User: What surface does this antibody Fv cover on Tim50, the mitochondrial inner membrane translocase subunit from Dictyostelium discoideum?

Target: PGGKKYTLVIDIDALTEITKTSKYPTLYKRAGLDFFLDHLRKDYEIYLYFNGNIPQNKYEQLQFKIDTNGKYFTGLLYPETGIKERNQFSKKIEMLDRDPSKVIFIDAASPYDHPNVINIGKFKSNSKDKLLIELLPVLESF

Starting design: VH: EVQLVESGGGLVQPGGSLRLSCAASGFTFSSYSMNWVRQAPGKGLEWVSWISSSGSYIYYADSVKGRFTISRDNAKNSLSLQMNSLRDEDTAVYYCARETVEYDSYGMDVWGQGTTVTVSS VL: DIQMTQSPSSVSASVGDRVTITCRASQGISSWLAWYQQKPGKAPKFLIYAASSLQSGVPSRFSGSGSGTDFTLTISSLQPEDFATYYCQQAHSFPYTFGGGTKVEIK

Predicted structure:
């Protein structure tokens, strides 16, 4: 939809970590995050996924911290209360009204056994990994 | 001094409409999510609706969905609740309440005095 | 929807008593729970956020604990100004829901 070839759903924990090492919680972005999202938004619809550990009333604040100008994300996805995580994943694909073979998930925590899921691990703010940048050629090959 | 002041309550017949307003002062209104919470006579608190700081995200309790509309005007520091198709069970004191802005603080830290809505034949 | 079951519905106590109020969620809400105090004819007052953190200006005799589904508000030594109704509220997901309230009355 919107003329884009693929849809990307990204777990917020794959992109950021929020630490409380002081009075003021700090959001840290994984290395290359802005370049990654800005590069992919040209060919992908991008959804930010909240995995249920973040209260729903903070979603807009966190979206704003990652996407201040509203240019990256097409929308937000989050688990429905009372539904198992595995069922949430399948149900969210159906709710997007997209060809499931063209929906790619970037997961941080519990891997789904599904061919379109890429698990890059939960970001820790003391990491200097380049996994987002290394993922770009893979996502651009589709 | 941080203040929220509700107005617009009154007596209305079933099926009628009312518009509640909440005037905010003493803080940067556009930085805060806002709630409406109601309390029927002699009863507990019931959450009604929430609106994000920008107004882009809105949620309603099932009991009011389709009948009530929350809105905000950040230029005028005001929150509104348009109530249509009112029913006897909507009779309550209606509070506007400010959501905390701190990331790890979850709750409604400032409340207005309330405005009373009575729905009666 | 996440139902919040609060108990007891009322408690009769004397100044100086230790008062314990419990709140149970129908589903896990981690620590996203708030407590409020309400006196007759007044708006609720915010006491506790994140299950255990005291709001600024709240006396230290109030404490909160719990995670998951079971939560407790404790007043360690009841004062005359603490006679009120107390409500828990989950802030995990919409719709927000409140417990039924606990009225703390003078014995």
């Amino acid at each position: 939809p919107g003329g884009k070839k693929y849809t990307l759903v990204i777990d917020i924990d794959a992109l950021t970590e929020i630490t409380k090492t002081s009075k003021y919680p700090t959001l840290y972005k994984r290395a290359g995050l802005d370049f990654f999202l800005d590069h992919l938004r040209k060919d992908y619809e991008i959804y930010l996924y909240f995995n249920g550990n973040i209260p729903q009333n903070k979603y807009e604040q966190l979206q704003f911290k990652i996407d201040t100008n509203g240019k990256y994300f097409t929308g937000l996805l989050y688990p429905e209360t009372g539904i198992k995580e595995r069922n949430q994943f399948s149900k969210k694909i159906e709710m997007l009204d997209r060809d499931p073979s063209k929906v790619i998930f970037i997961d941080a925590a519990s891997p789904y056994d599904h061919p379109n899921v890429i698990n890059i691990g939960k970001f820790k703010s003391n990491s200097k990994d380049k996994l987002l940048i290394e993922l770009l050629p893979v996502l651009e090959s589709f | 001094e941080v203040q929220l002041v509700e107005s617009g309550g009154g007596l209305v017949q079933p099926g009628g409409s009312l518009r509640l307003s909440c005037a905010a002062s003493g803080f940067t209104f556009s930085s805060y999510s806002m709630n409406w919470v109601r309390q029927a006579p002699g009863k507990g608190l019931e959450w009604v609706s929430w609106i994000s700081s920008s107004g882009s995200y809105i949620y309603y309790a099932d009991s009011v969905k389709g009948r009530f509309t929350i809105s905000r005007d950040n230029a005028k520091n005001s929150l509104s609740l348009q109530m249509n198709s009112l029913r006897d069970e909507d009779t309550a004191v209606y509070y506007c309440a400010r959501e905390t802005v701190e990331y790890d603080s979850y709750g409604m830290d400032v409340w207005g005095q309330g405005t009373t809505v009575t729905v009666s034949s | 929807d996440i139902q919040m079951t609060q108990s007891p519905s009322s408690v009769s106590a004397s100044v100086g008593d230790r008062v314990t109020i419990t709140c149970r969620a129908s589903q896990g809400i981690s620590s996203w729970l708030a407590w409020y105090q309400q006196k007759p004819g007044k708006a609720p007052k915010f006491l506790i956020y994140a299950a255990s953190s005291l709001q600024s200006g709240v006396p230290s005799r109030f404490s909160g604990s719990g995670s998951g589904t079971d939560f407790t508000l404790t007043i360690s030594s009841l004062q005359p100004e603490d006679f009120a109704t107390y409500y828990c509220q989950q802030a995990h997901s919409f719709p927000y829901t409140f417990g039924g309230g606990t009225k703390v009355e003078i014995k």

Advisor: It covers a largely polar helix, target Gln56 to Gln63, and the loops around it. Binder residues are marked heavy or light, and numbering is sequential along each chain. All structures and outcomes here are model predictions, untested by experiment.

User: What happens in the first round, with heavy S33N, heavy W50Y and light H92N?

Advisor: The calculation disfavors the set, so the starting design remains the baseline. Originally, heavy Ser33 has no stable contact, heavy Trp50 rests against target Asn57, and light His92 hydrogen-bonds to the backbone of target Gly52 and Gln56. The mutant cannot be placed reliably, leaving the cause open.

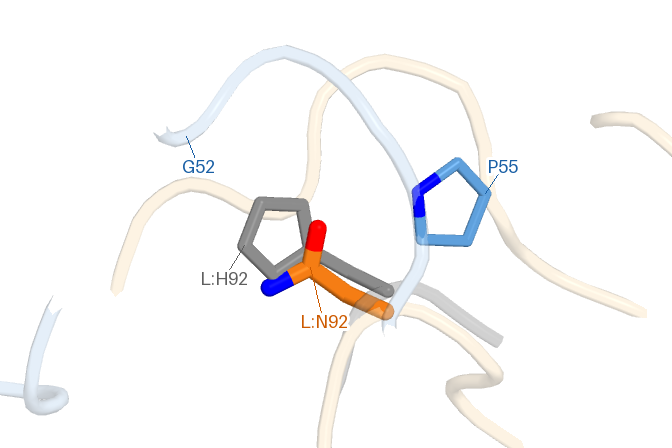
Light H92N is shown near target Gly52 and Pro55, with the old side chain gray, the new one orange and target residues blue. Here and below, any dashes link polar atoms that lie close in one sampled model; some don't hold up in repeat predictions, and the text doesn't count them.

User: What about light Q27N with light F94S?

Advisor: The result is about even, and the baseline stays. Light Gln27 bonds to the backbone of target Gly82, while light Phe94 lies against target Gln56 and Asn57. With the mutant's placement uncertain, it is unclear what the smaller replacements do.

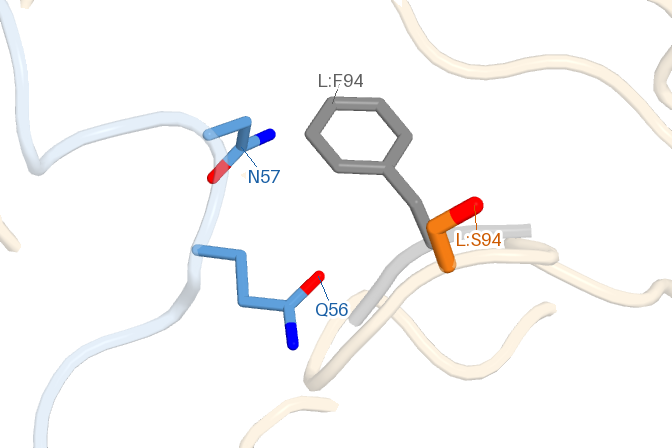
Light F94S is shown beside target Gln56 and Asn57.

User: And heavy E102D with light H92N and S93R?

Advisor: This combination is favored and becomes the baseline. Light Ser93 only grazes the target, whereas the longer Arg93 hydrogen-bonds to target Tyr59 and the backbone of Ile54. Heavy Asp102 keeps the backbone bond to target Lys58, and light Asn92 keeps the one to target Gln56 but loses Gly52. Arginine's reach is a plausible explanation, though no mutation is isolated.

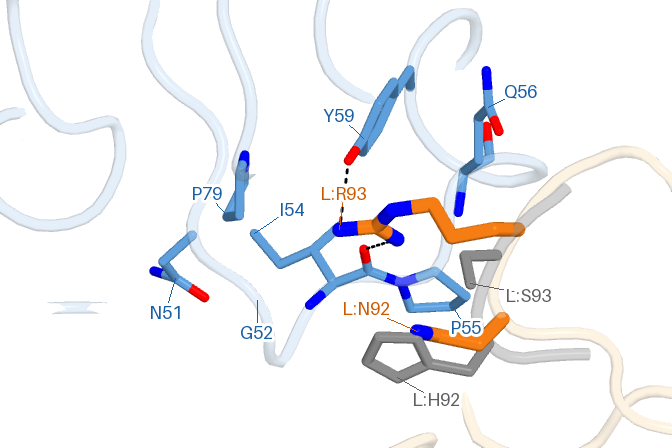
Light S93R and H92N are shown with target Gly52, Ile54, Gln56 and Tyr59.

User: How do heavy W50Y, S54Y and D102E fare?

Advisor: They make little difference and are not kept. The binder shifts, and heavy Tyr50 bonds to target Lys58 and Gln61 in place of tryptophan's packing against Asn57. Heavy Tyr54 loses serine's bond to target Glu60, and heavy Glu102 loses the backbone bond to target Lys58. Gains and losses may cancel.

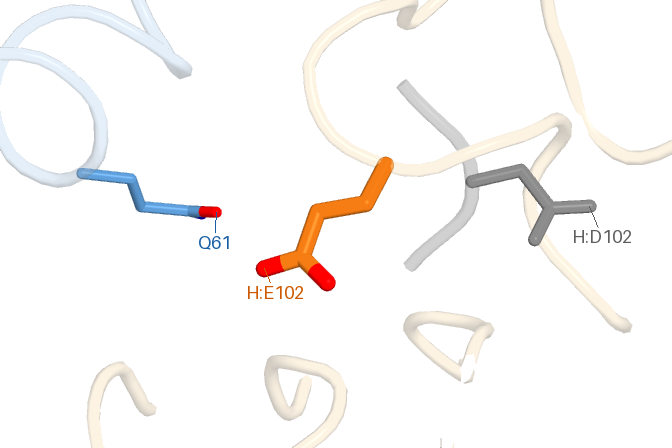
Heavy D102E is shown near target Gln61.

User: What does heavy W50Y do alone?

Advisor: It is disfavored, so the baseline keeps tryptophan. The smaller ring might cover target Asn57 less well in this background, but there is no dependable model of the mutant complex to confirm that.

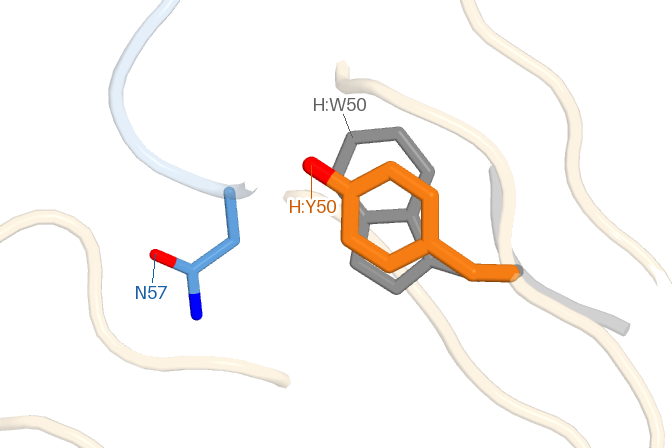
Heavy W50Y is shown beside target Asn57.

User: What about a round with light A91M, N92I, R93Y and F94M?

Advisor: The calculation disfavors it, and the baseline stands. Light Ile92 gains packing against target Gly52 and Pro55. However, light Met91 loses the backbone bond to target Asn57, light Tyr93 loses arginine's bonds, and light Met94 no longer packs against target Gln56. Heavy Ser52 and Ser54 also release target Glu60. A greasier loop seems poorly suited to this polar patch, though the blame cannot be divided.

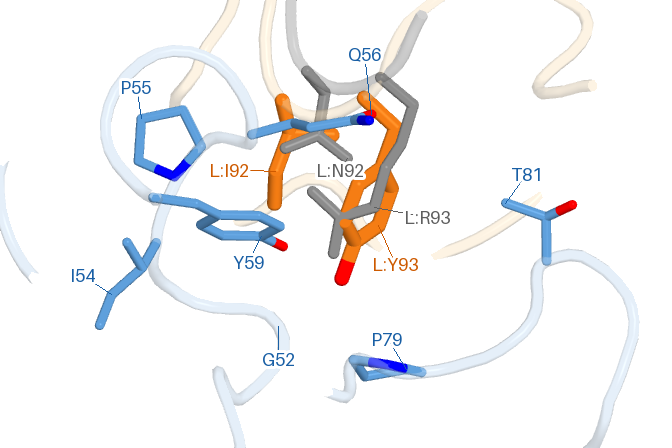
Light R93Y and N92I are shown with target Gly52, Ile54, Pro55 and Tyr59.

User: And heavy W50Y, V101I and Y103W, together with light S30Y?

Advisor: These are favored by the calculation, and all enter the baseline. Heavy Trp103 retains tyrosine's contacts with target Ile18, Pro25, Lys58 and Leu62, adding packing against Lys20 and a backbone bond with Lys23. Light Tyr30 covers target Gly52 and Asn53, a loop that serine scarcely reaches. Heavy Ile101, like valine, makes only glancing contact, heavy Tyr50 just brushes target Asn57, and light Ala91 loses its bond there.

The larger rings at heavy 103 and light 30 may fill the surface better, but the credit belongs to the group. W50Y, disfavored alone, may simply be carried along.

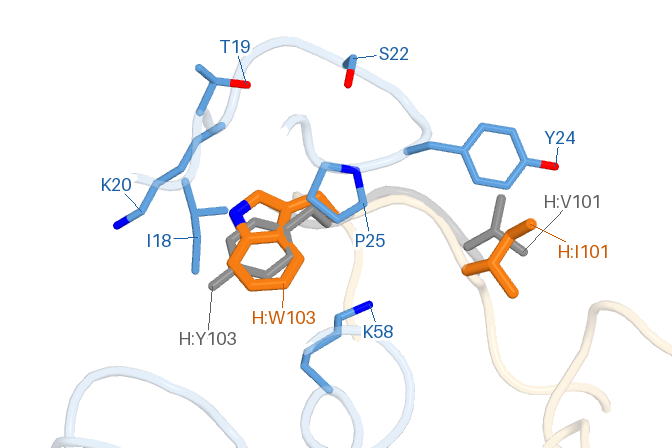
Heavy Y103W and V101I are shown with target Ile18, Lys20, Tyr24, Pro25 and Lys58.

User: What does heavy S33N do by itself?

Advisor: It comes out roughly neutral and is dropped. Unlike serine, heavy Asn33 skims target Asn57 and Glu60. Elsewhere, light Tyr30 gains contact with target Gly82 while heavy Tyr106 loses its packing, suggesting a trade with no net benefit.

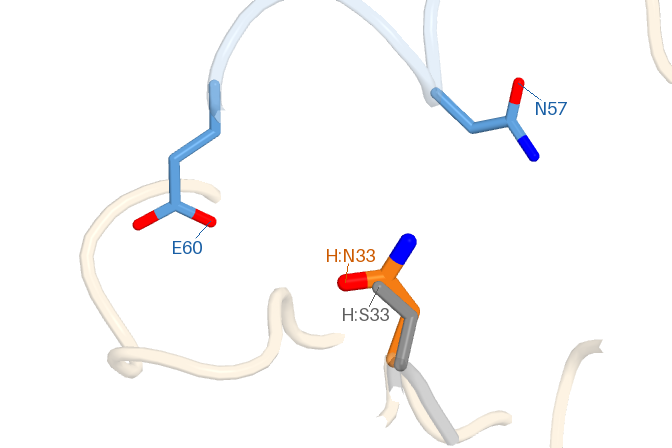
Heavy S33N is shown near target Asn57 and Glu60.

User: How about light W32L?

Advisor: Leucine is disfavored, and light Trp32 stays. Both sit against target Pro55, but tryptophan also bonds to the backbone of target Asn53. Leucine's side chain has neither a hydrogen-bond donor nor a broad ring, which may explain the setback.

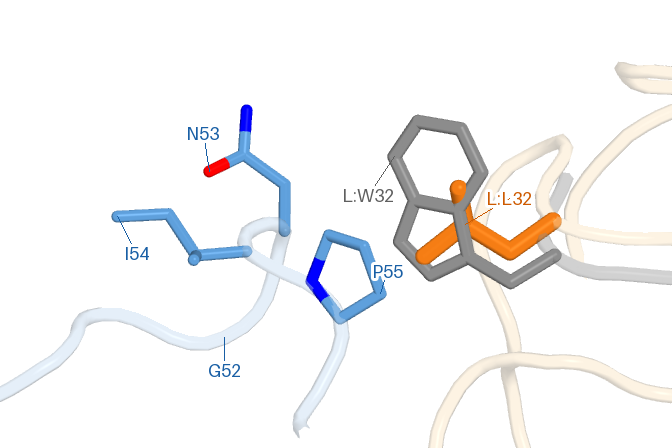
Light W32L is shown with target Asn53 and Pro55.

User: And heavy Y57N?

Advisor: It is probably disfavored, so the baseline is unchanged. Heavy Tyr57 lies against target Glu60 and Leu76 and bonds to Gln63, while asparagine keeps only the Glu60 contact. Heavy Ser52 and Ser54 lose their bonds to target Glu60 too. The shorter side chain appears unable to span this patch.

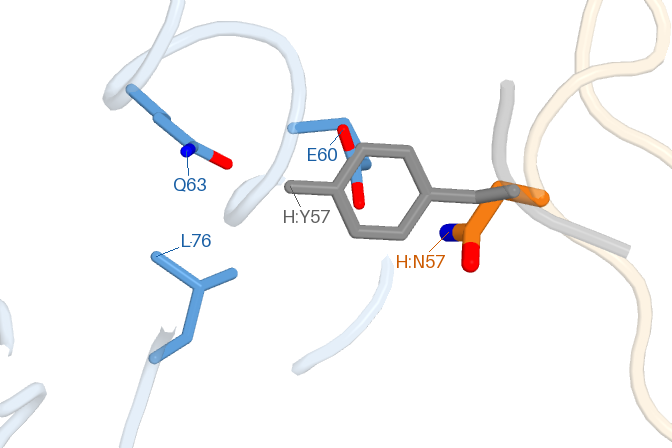
Heavy Y57N is shown with target Glu60, Gln63 and Leu76.

User: What comes of heavy M108F and V110Y?

Advisor: The calculation is indifferent, and neither is kept. These positions make no lasting target contact before or after, so the added rings presumably have little to offer the interface.

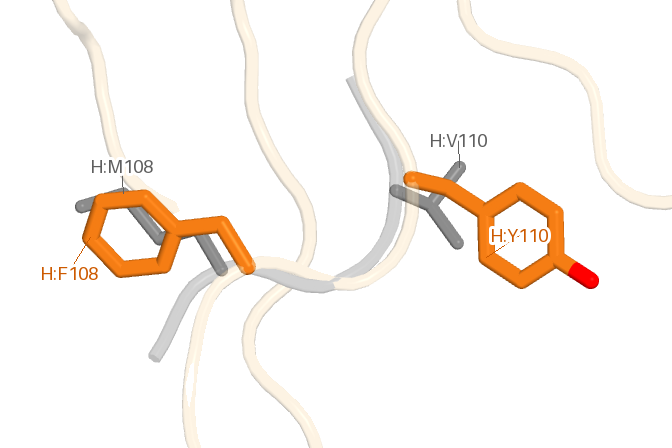
Heavy M108F and V110Y are shown, with no target residue close enough to draw.

User: What if light N92H restores the original histidine?

Advisor: It is slightly favored and joins the baseline. Light His92 keeps asparagine's backbone bond with target Gln56, regains the bond to the backbone of Gly52 and leans against Pro55. A ring that can both pack and hydrogen-bond seems a somewhat better fit.

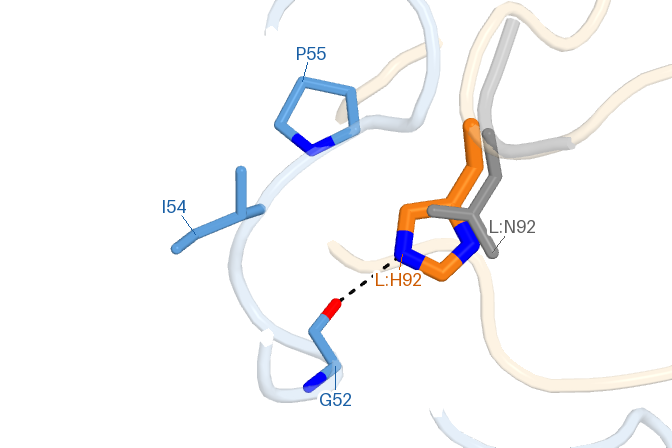
Light N92H is shown with target Gly52, Ile54 and Pro55.

User: How does heavy I101T fare?

Advisor: It is neither favored nor disfavored, so isoleucine remains. In the current baseline, heavy Ile101 rests against target Tyr24, while threonine only grazes target Lys23 and Lys58. That hydrophobic contact appears dispensable, or is offset by new contacts nearby.

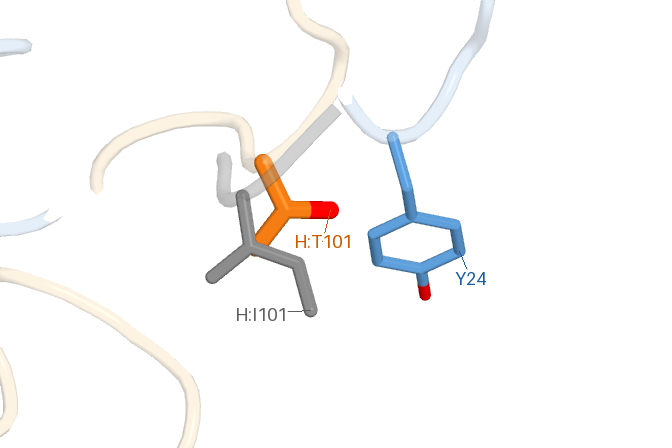
Heavy I101T is shown beside target Tyr24.

User: What about heavy Y50W and S53Y with light H92N?

Advisor: This round is about level, and the baseline holds. Either ring at heavy 50 now packs against target Asn57, and heavy Tyr53, like serine, hardly meets the target. Light Asn92 gives up target Gly52 and Pro55, while heavy Asp102 gains a salt bridge to target Lys23 that may help compensate.

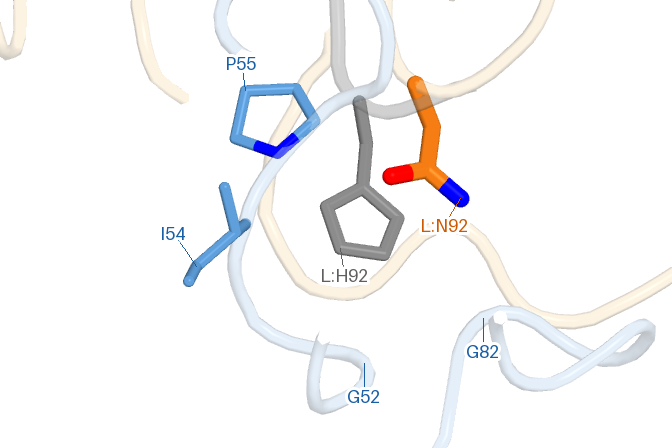
Light H92N is shown with target Gly52, Ile54, Pro55 and Gly82.

User: And heavy S33N and S53Y with light H92N?

Advisor: The calculation shows no clear preference, so they are not adopted. Heavy Asn33 bonds to the backbone of target Asn57 and heavy Tyr53 settles against target Glu60, where the serines do little. The salt bridge to target Lys23 appears again, but light Asn92 loses histidine's contacts with target Gly52 and Pro55, perhaps balancing the gains.

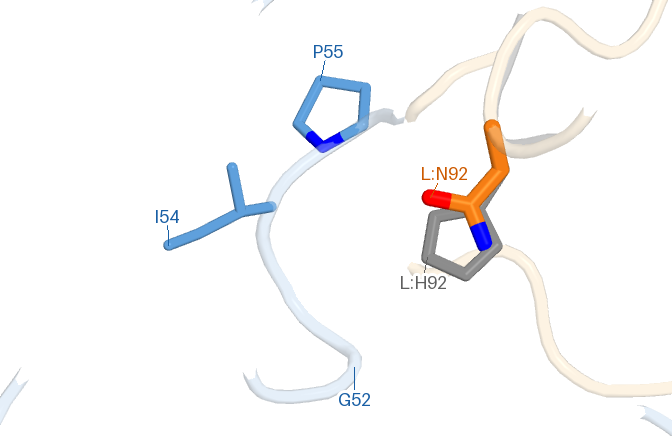
Light H92N is shown near target Gly52, Ile54 and Pro55.

User: Which design is best overall, and what does this target want?

Advisor: The best is the baseline reached with light N92H: VH: EVQLVESGGGLVQPGGSLRLSCAASGFTFSSYSMNWVRQAPGKGLEWVSYISSSGSYIYYADSVKGRFTISRDNAKNSLSLQMNSLRDEDTAVYYCARETIDWDSYGMDVWGQGTTVTVSS VL: DIQMTQSPSSVSASVGDRVTITCRASQGIYSWLAWYQQKPGKAPKFLIYAASSLQSGVPSRFSGSGSGTDFTLTISSLQPEDFATYYCQQAHRFPYTFGGGTKVEIK

It carries heavy W50Y, V101I, E102D and Y103W, plus light S30Y and S93R. The calculation strongly favors it over the start, with moderate confidence in the predicted interface.

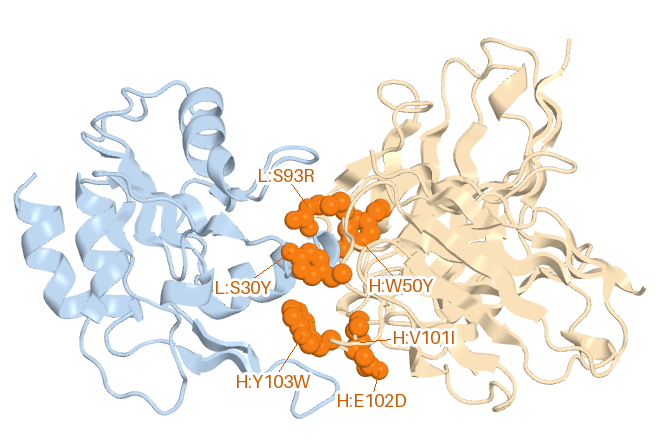
The final complex is shown with the target pale blue, the binder pale orange and side chains that differ from the start as orange spheres.

The predictions favor hydrogen-bonding partners along the target helix, flanked by aromatic rings. Heavy Tyr59 and light Phe94 hold target Gln56, heavy Glu99 and light Tyr96 bond to target Asn57, and the small hydroxyl side chains of heavy Ser52 and Ser54 meet target Glu60.

Single mutations support rings that both pack and hydrogen-bond: light Trp32 and, slightly, light His92 beside target Pro55, and probably heavy Tyr57 reaching target Gln63 and Leu76. Supported only in combinations are bulky heavy Trp103 on the patch around target Ile18, Pro25 and Leu62, light Tyr30 over target Gly52 and Asn53, and the long donor light Arg93 at the backbone of target Ile54.

The predictions argue against shrinking light Trp32 or, less certainly, heavy Tyr57, and against making light 91 to 94 broadly hydrophobic. The choice of ring at heavy 50 appears to depend on the accompanying mutations, and extra bulk away from the interface brings no predicted gain.